# Side-chain replacements in a minibinder against thioredoxin

The target was thioredoxin from Eubacteriales.

Target sequence: MISVITGETFENEVIKSKEPVLVDFFATWCGPCKMVGPVLEKLSDDYSGKVKFTKLDIDKAEQLAIKHNVFSVPSMLIFKNGEEVGRIVGALPPTEISKKIDELI

Starting minibinder sequence: DEVDEEIDIEVGSEEGYPQYMIYILYLPDGRRYRFNIRRRRSLNGDEEEDEDERLLRQIEEAQRRRDYAEAHRLFEELLARRRQ

This is the structural model for those sequences.
Amino acid sequence: MISVITGETFENEVIKSKEPVLVDFFATWCGPCKMVGPVLEKLSDDYSGKVKFTKLDIDKAEQLAIKHNVFSVPSMLIFKNGEEVGRIVGALPPTEISKKIDELI
Amino acid sequence: DEVDEEIDIEVGSEEGYPQYMIYILYLPDGRRYRFNIRRRRSLNGDEEEDEDERLLRQIEEAQRRRDYAEAHRLFEELLARRRQ
């Protein structure tokens, strides 16, 4: 299950999280984002207890997206201990996404 | 106002798995462009960077510096290459 976060909840849900957090920066007009959404829902079950999966609509938190240098969608940013440790840009096959997650946690 | 440029940019070779994204270019006046990117990933793990791919990287780096004027200039160069 993927939690929807906002600019107002980002600090508590991502920065202050004790476990690694993947944040899917997406937009409702973004076709590739729709391709990756179901993949991330499935992966969130596989990583239960290891990585918290979240998503954020960049049009509802544009300044936060810019602050984090999100200049394309989808962008999946991975945070550990309140700091970005890597990102996955663009729609990729599930195995490539999980491989990257494993490299960064 | 949002400027929606439906320009498809395909970079890299024709073989391999495409990487799909929509890139966002911010303008100094506060408007933004959106354009589709299809970038090929090498099946062998090797990634050859062509000129369009290099321009995209430079655009991203300029936006990371908040140099939106330079990013826009580089984007115009990318568009010019696509129209030739």
């Amino acid at each position: 299950m993927i939690s929807v976060i906002t600019g107002e909840t980002f600090e508590n849900e991502v920065i202050k999280s004790k476990e690694p957090v993947l944040v899917d920066f997406f937009a409702t007009w973004c076709g590739p984002c729709k391709m990756v959404g179901p993949v991330l829902e499935k992966l969130s079950d596989d990583y239960s207890g290891k990585v918290k999966f979240t998503k954020l609509d960049i049009d509802k938190a544009e300044q936060l997206a810019i602050k984090h240098n999100v200049f394309s969608v989808p962008s999946m940013l991975i945070f550990k201990n309140g700091e970005e440790v890597g990102r996955i840009v663009g729609a990729l096959p599930p195995t490539e996404i999980s491989k990257k997650i494993d490299e960064l946690i | 106002d949002e400027v929606d440029e439906e320009i498809d940019i395909e970079v890299g070779s024709e073989e391999g798995y495409p990487q799909y994204m929509i890139y966002i270019l911010y303008l100094p006046d506060g408007r933004r462009y959106r354009f589709n990117i299809r970038r090929r990933r090498s099946l062998n793990g090797d990634e050859e960077e062509d000129e369009d791919e290099r321009l995209l990287r430079q655009i991203e780096e300029a936006q990371r510096r908040r140099d939106y004027a330079e990013a826009h200039r580089l984007f115009e160069e990318l568009l010019a290459r696509r129209r030739q």

All structures and binding effects described here were predicted by computation, not measured in a laboratory.

## Arg41→His and Arg66→Ser

Binder Arg41 had no lasting target contact, whereas Arg66, in a loop, hydrogen-bonded to the target's Asn69 and Ile66 backbone. Replacing both was predicted to diminish binding. Neither new residue engaged the target, probably in serine's case because it was too short to make arginine's bonds. The starting sequence remained the working design.

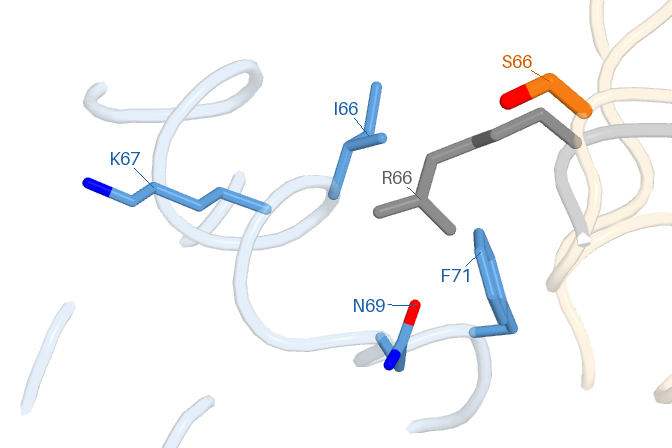
Arg66→Ser near target Ile66 and Asn69, with the old side chain gray, the new one orange and target residues blue. Here and below, any dashes link polar atoms that lie close in one sampled model; some don't hold up in repeat predictions, and the text doesn't count them.

## Val3→Ile and Met21→Phe

Binder Val3 lay outside the interface, while Met21, on the third strand, rested against target Ser72, Val89 and Gly90. Predicted binding was essentially unchanged, and the variant was set aside. Phe21 kept the first two contacts, and binder Tyr26 gained a hydrogen bond to target Glu62. Position 21 apparently accommodated a ring.

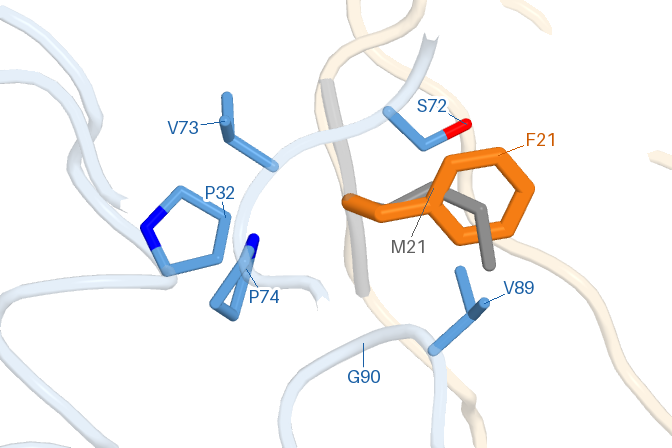
Met21→Phe beside target Ser72, Val89 and Gly90.

## Tyr23→Arg and Arg66→Asp

Binder Tyr23 lay against target Phe71 and Ser72, and Arg66 supplied the loop's hydrogen bonds. This pair was predicted to diminish binding sharply and was discarded. No reliable bound arrangement emerged, so new contacts could not be assigned. Aspartate's short, acidic side chain would be a poor donor substitute for arginine, but either replacement could have been responsible.

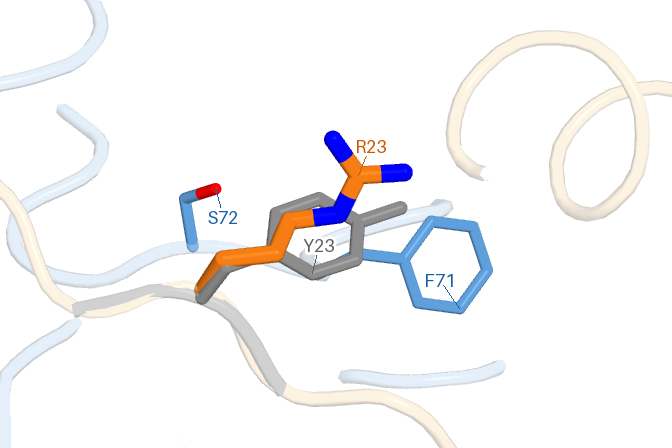
Tyr23→Arg with target Phe71 and Ser72.

## Met21→Phe and Tyr23→His

The two original residues shared target Ser72, with Met21 also touching Val89 and Gly90, and Tyr23 touching Phe71. The variant left predicted binding about level and was not adopted. Phe21 preserved all of methionine's contacts, while His23 hydrogen-bonded to Ser72 and the Phe71 backbone. Such exposed bonds may merely have replaced bonds to water.

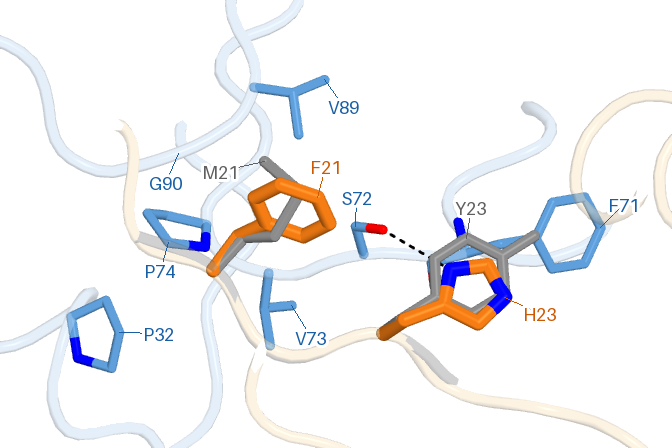
Met21→Phe and Tyr23→His near target Phe71, Ser72, Val89 and Gly90.

## Met21→Ile and Tyr26→Phe

Here the Met21 replacement accompanied one at binder Tyr26, which leaned on target Ile66 and Phe71. No appreciable change in binding was predicted, so the working design stood. Ile21 lost Ser72 and binder Tyr23 lost Phe71, but Phe26 kept both of tyrosine's partners, suggesting that the hydroxyl was dispensable.

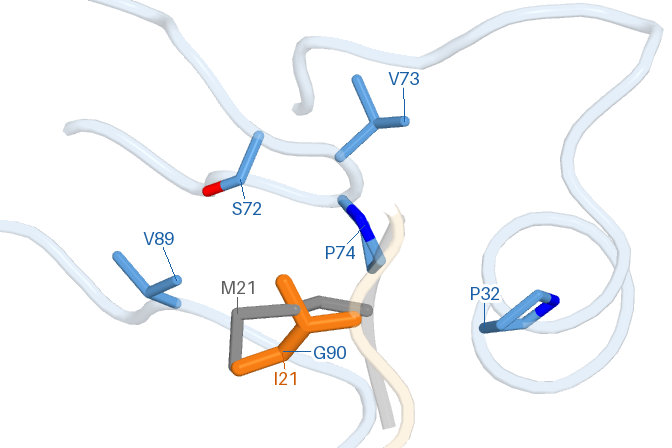
Met21→Ile beside target Ser72, Val89 and Gly90.

## Tyr20→Asn and Ile22→Val

Binder Tyr20 touched target Pro32, and Ile22 touched Trp29, Cys30 and Pro32. Their backbones hydrogen-bonded to target Ala91 and Val73, respectively. Together the replacements were predicted to boost binding, and the variant became the working design.

Both backbone bonds survived. Asn20 settled against Ala91, and Val22 kept Trp29 and Pro32 while releasing Cys30. Smaller side chains may have let the strand sit more comfortably, although the contacts showed no clear cause.

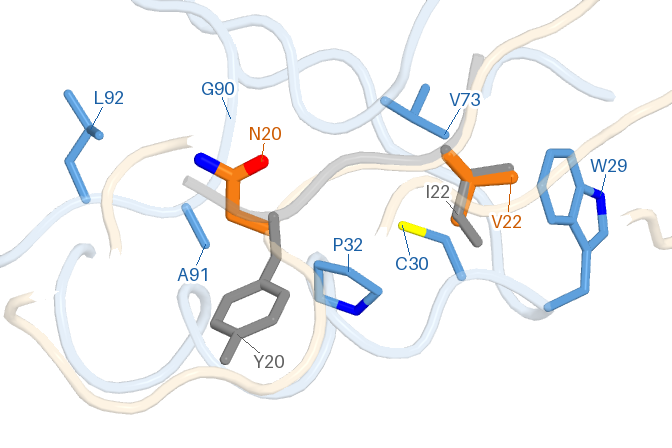
Ile22→Val and Tyr20→Asn among target Trp29, Cys30, Pro32, Val73 and Ala91.

## Val22→Trp and Ile24→Tyr

Binder Val22 met target Trp29 and Pro32, while Ile24 met Trp29 and Phe71. Predicted binding fell steeply, and the pair was dropped. Trp22 lost Pro32, although Tyr24 added Ile58, Val73 and a hydrogen bond to Asp59. The backbone bonds persisted, but two large rings probably fitted poorly around Trp29 despite the extra contacts.

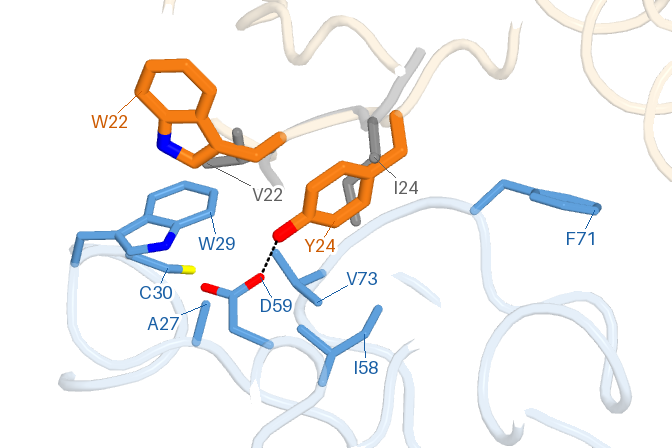
Ile24→Tyr and Val22→Trp near target Trp29, Ile58, Asp59, Phe71 and Val73.

## Pro18→Val and Tyr23→Met

Binder Pro18 made no persistent target contact, and Tyr23 now touched only target Ser72. A boost in binding was predicted, and both replacements were carried forward.

Val18 merely grazed Ala91, as Met23 did Phe71 and Ser72. Nearby, however, binder Tyr17 came to rest on target Pro93 and Glu96, and Gln19 regained a hydrogen bond to the Val89 backbone, while binder Ile24 lost side-chain contact with Phe71. Removing proline's constraint may have freed this end of the strand to approach the target.

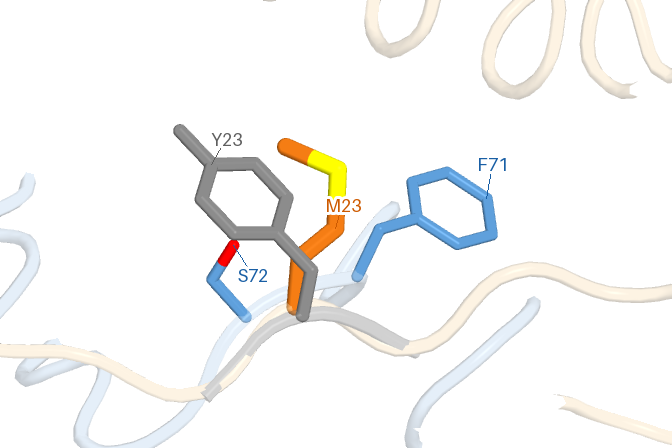
Tyr23→Met beside target Phe71 and Ser72.

## Arg34→His and Asn36→Ser

On the binder's fourth strand, Arg34 lay against target Trp29 and Asn36 had no stable partner. The replacements were predicted to make little difference to binding and were not retained. His34 still touched Trp29, and Ser36 stayed clear. Either flat group, guanidinium or imidazole, could apparently cover the tryptophan.

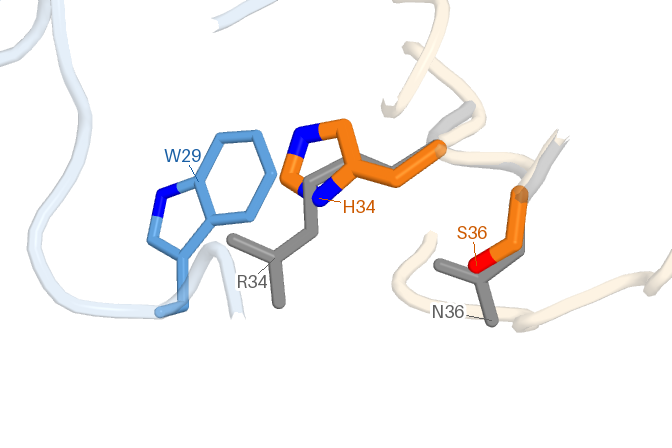
Arg34→His and Asn36→Ser, shown with target Trp29.

## Ser13→Asp and Arg64→Val

Binder Ser13 occupied a loop without steady target contact. Arg64, in the helix, touched target Asn69 but lay near the like-charged Arg87. This variant was predicted to boost binding and became the working design.

Asp13 remained unengaged, while Val64 touched both Asn69 and Phe71. Relief of repulsion and added nonpolar contact were plausible causes, though a contribution from Asp13 could not be excluded.

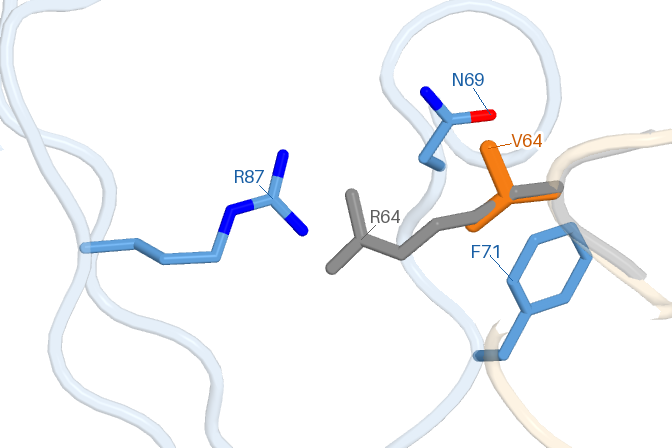
Arg64→Val near target Asn69, Phe71 and Arg87.

## Gln19→Met and Val22→Ala

Binder Gln19 touched target Leu92 and bonded to the Val89 backbone, while Val22 covered Trp29 and Pro32. The prediction was for greatly diminished binding, and the working design was kept. Met19 retained Leu92 but could not donate the hydrogen bond. Ala22, presumably too small, lost Pro32, and binder Met21 lost Ser72. Any of these losses could have mattered.

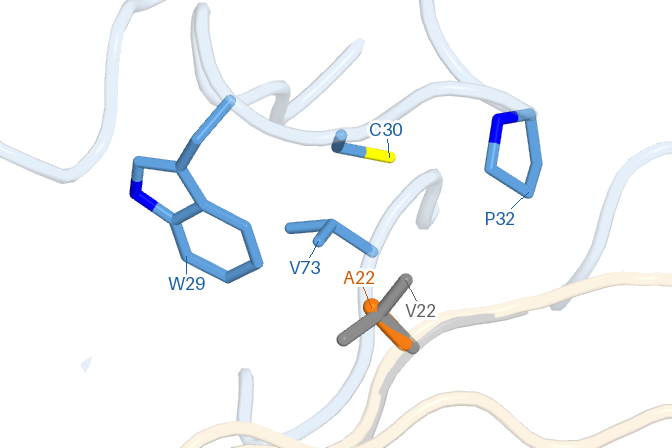
Val22→Ala among target Trp29, Cys30, Pro32 and Val73.

## Tyr26→Val and Gln63→Trp

Binder Tyr26 lay on target Ile66 and Phe71 and now hydrogen-bonded to Glu62. Gln63, in the helix, also touched Phe71. Binding was predicted to diminish severely, so neither replacement was kept. Trp63 maintained its contact, but Val26 no longer reached the target, and binder Arg32 lost its salt bridge to Asp59. Since phenylalanine had been tolerated at 26, losing the ring was a likely contributor.

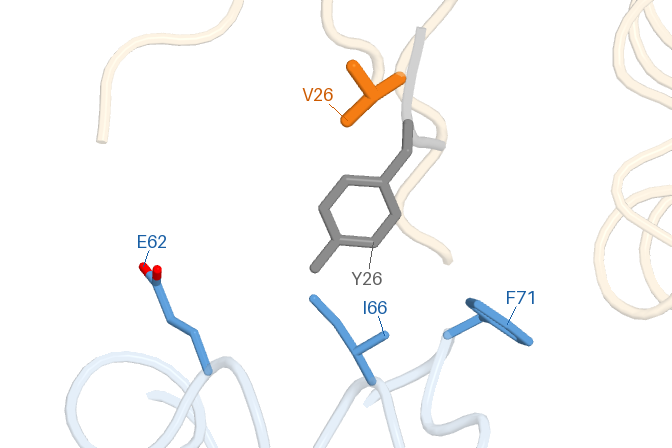
Tyr26→Val near target Glu62, Ile66 and Phe71.

## Met23→Phe and Gln63→Lys

Binder Met23 only brushed target Phe71 and Ser72, while Gln63 rested on Phe71. A large decline in predicted binding followed, and the variant was rejected. Both new residues made the same contacts as before, though binder Val64 lost Phe71. This hardly explained so large an effect, but both variants altering Gln63 had now fared badly.

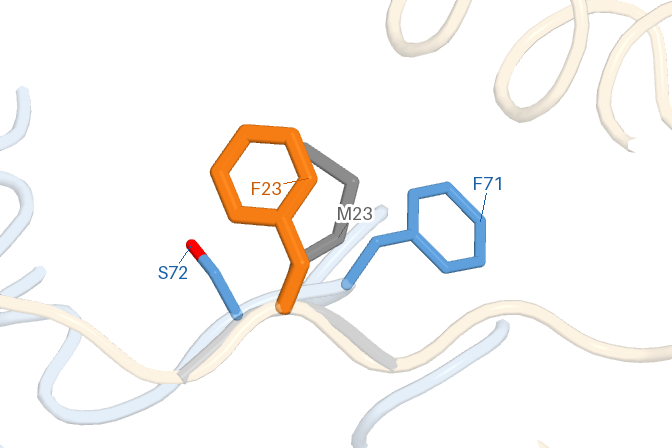
Met23→Phe beside target Phe71 and Ser72.

## Tyr17→Val and Val22→Lys

Binder Tyr17 spanned target Leu92, Pro93 and Glu96, and Val22 sat against Trp29 and Pro32. These replacements were predicted to diminish binding and were not carried forward. Val17 reached only Pro93, while Lys22 exchanged Pro32 for Cys30. Reduced coverage and a charge in nonpolar surroundings were both possible costs.

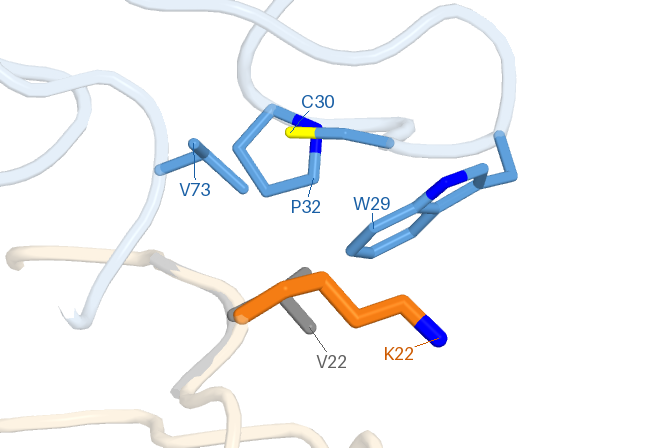
Val22→Lys among target Trp29, Cys30, Pro32 and Val73.

## Asn20→Tyr and Arg32→Lys

Binder Asn20 now touched target Pro32, and binder Arg32 formed salt bridges with target Asp59 and Glu62. Predicted binding held roughly steady, leaving the working design in place. Tyr20 added Met35, whereas Lys32 kept only Glu62. The effects may have cancelled, or both may have been small.

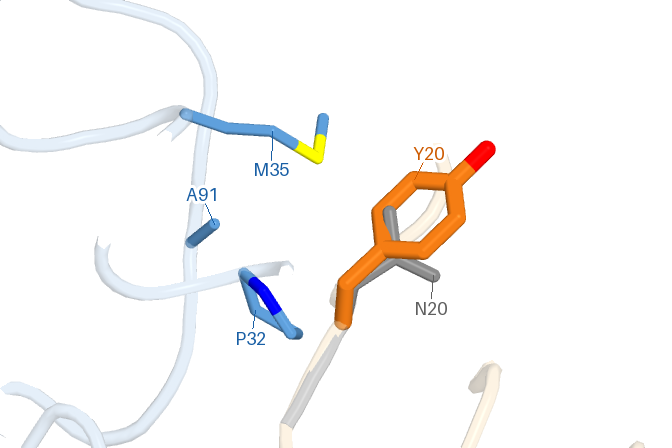
Asn20→Tyr near target Pro32, Met35 and Ala91.

## Asn20→His and Arg32→His

The same binder residues, facing target Pro32 and the acidic pair respectively, both became histidine. Binding was predicted to remain much the same, and the variant was not adopted. His20 kept Pro32 and the backbone bond to Ala91. His32 left the interface, and binder Tyr26 lost its bond to Glu62, suggesting that these polar links contributed little.

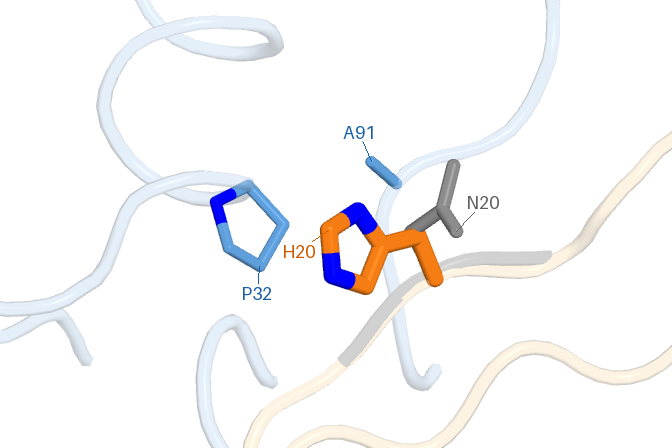
Asn20→His beside target Pro32 and Ala91.

## The resulting design

The best design carried Ser13→Asp, Pro18→Val, Tyr20→Asn, Ile22→Val, Tyr23→Met and Arg64→Val. It was predicted to bind far better than the starting sequence, with a confidently modelled interface.

Final sequence: DEVDEEIDIEVGDEEGYVQNMVMILYLPDGRRYRFNIRRRRSLNGDEEEDEDERLLRQIEEAQVRRDYAEAHRLFEELLARRRQ

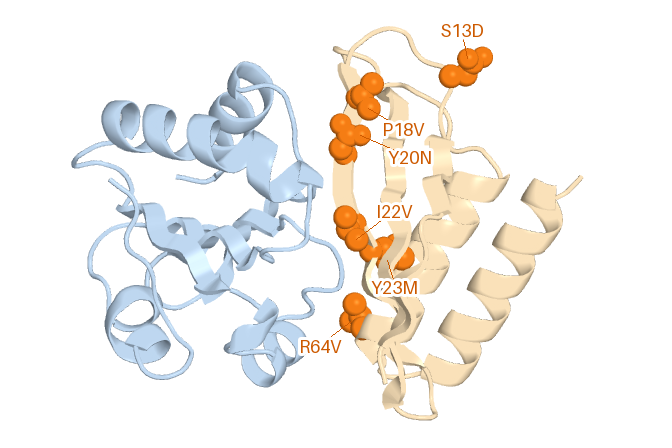
The final complex, with the target pale blue, the binder pale orange and side chains differing from the start as orange spheres.

## What the predictions favored

The predictions favored a binder strand whose backbone at positions 20, 22 and 24 paired with target Ala91, Val73 and Phe71. Position 22 suited a compact, branched nonpolar residue against target Trp29 and Pro32. Variants with tryptophan, alanine or lysine there all lost Pro32 and fared worse. Replacements came in pairs, so individual preferences remained inferences.

On the binder, the favored supporting residues were Tyr17 over target Pro93, Val18 in place of proline, Gln19 bonding to the target backbone, Met23, Ile24 and an aromatic ring at 26. Beyond the strand, the predictions favored Gln63, a small nonpolar residue at 64 and Arg66 as a hydrogen-bond donor. Positions 20, 21, 32 and 34 tolerated alternatives.

The changes to avoid, by these predictions, were crowding target Trp29 with paired rings, shortening binder residues 26 or 66, and placing positive charge near target Arg87.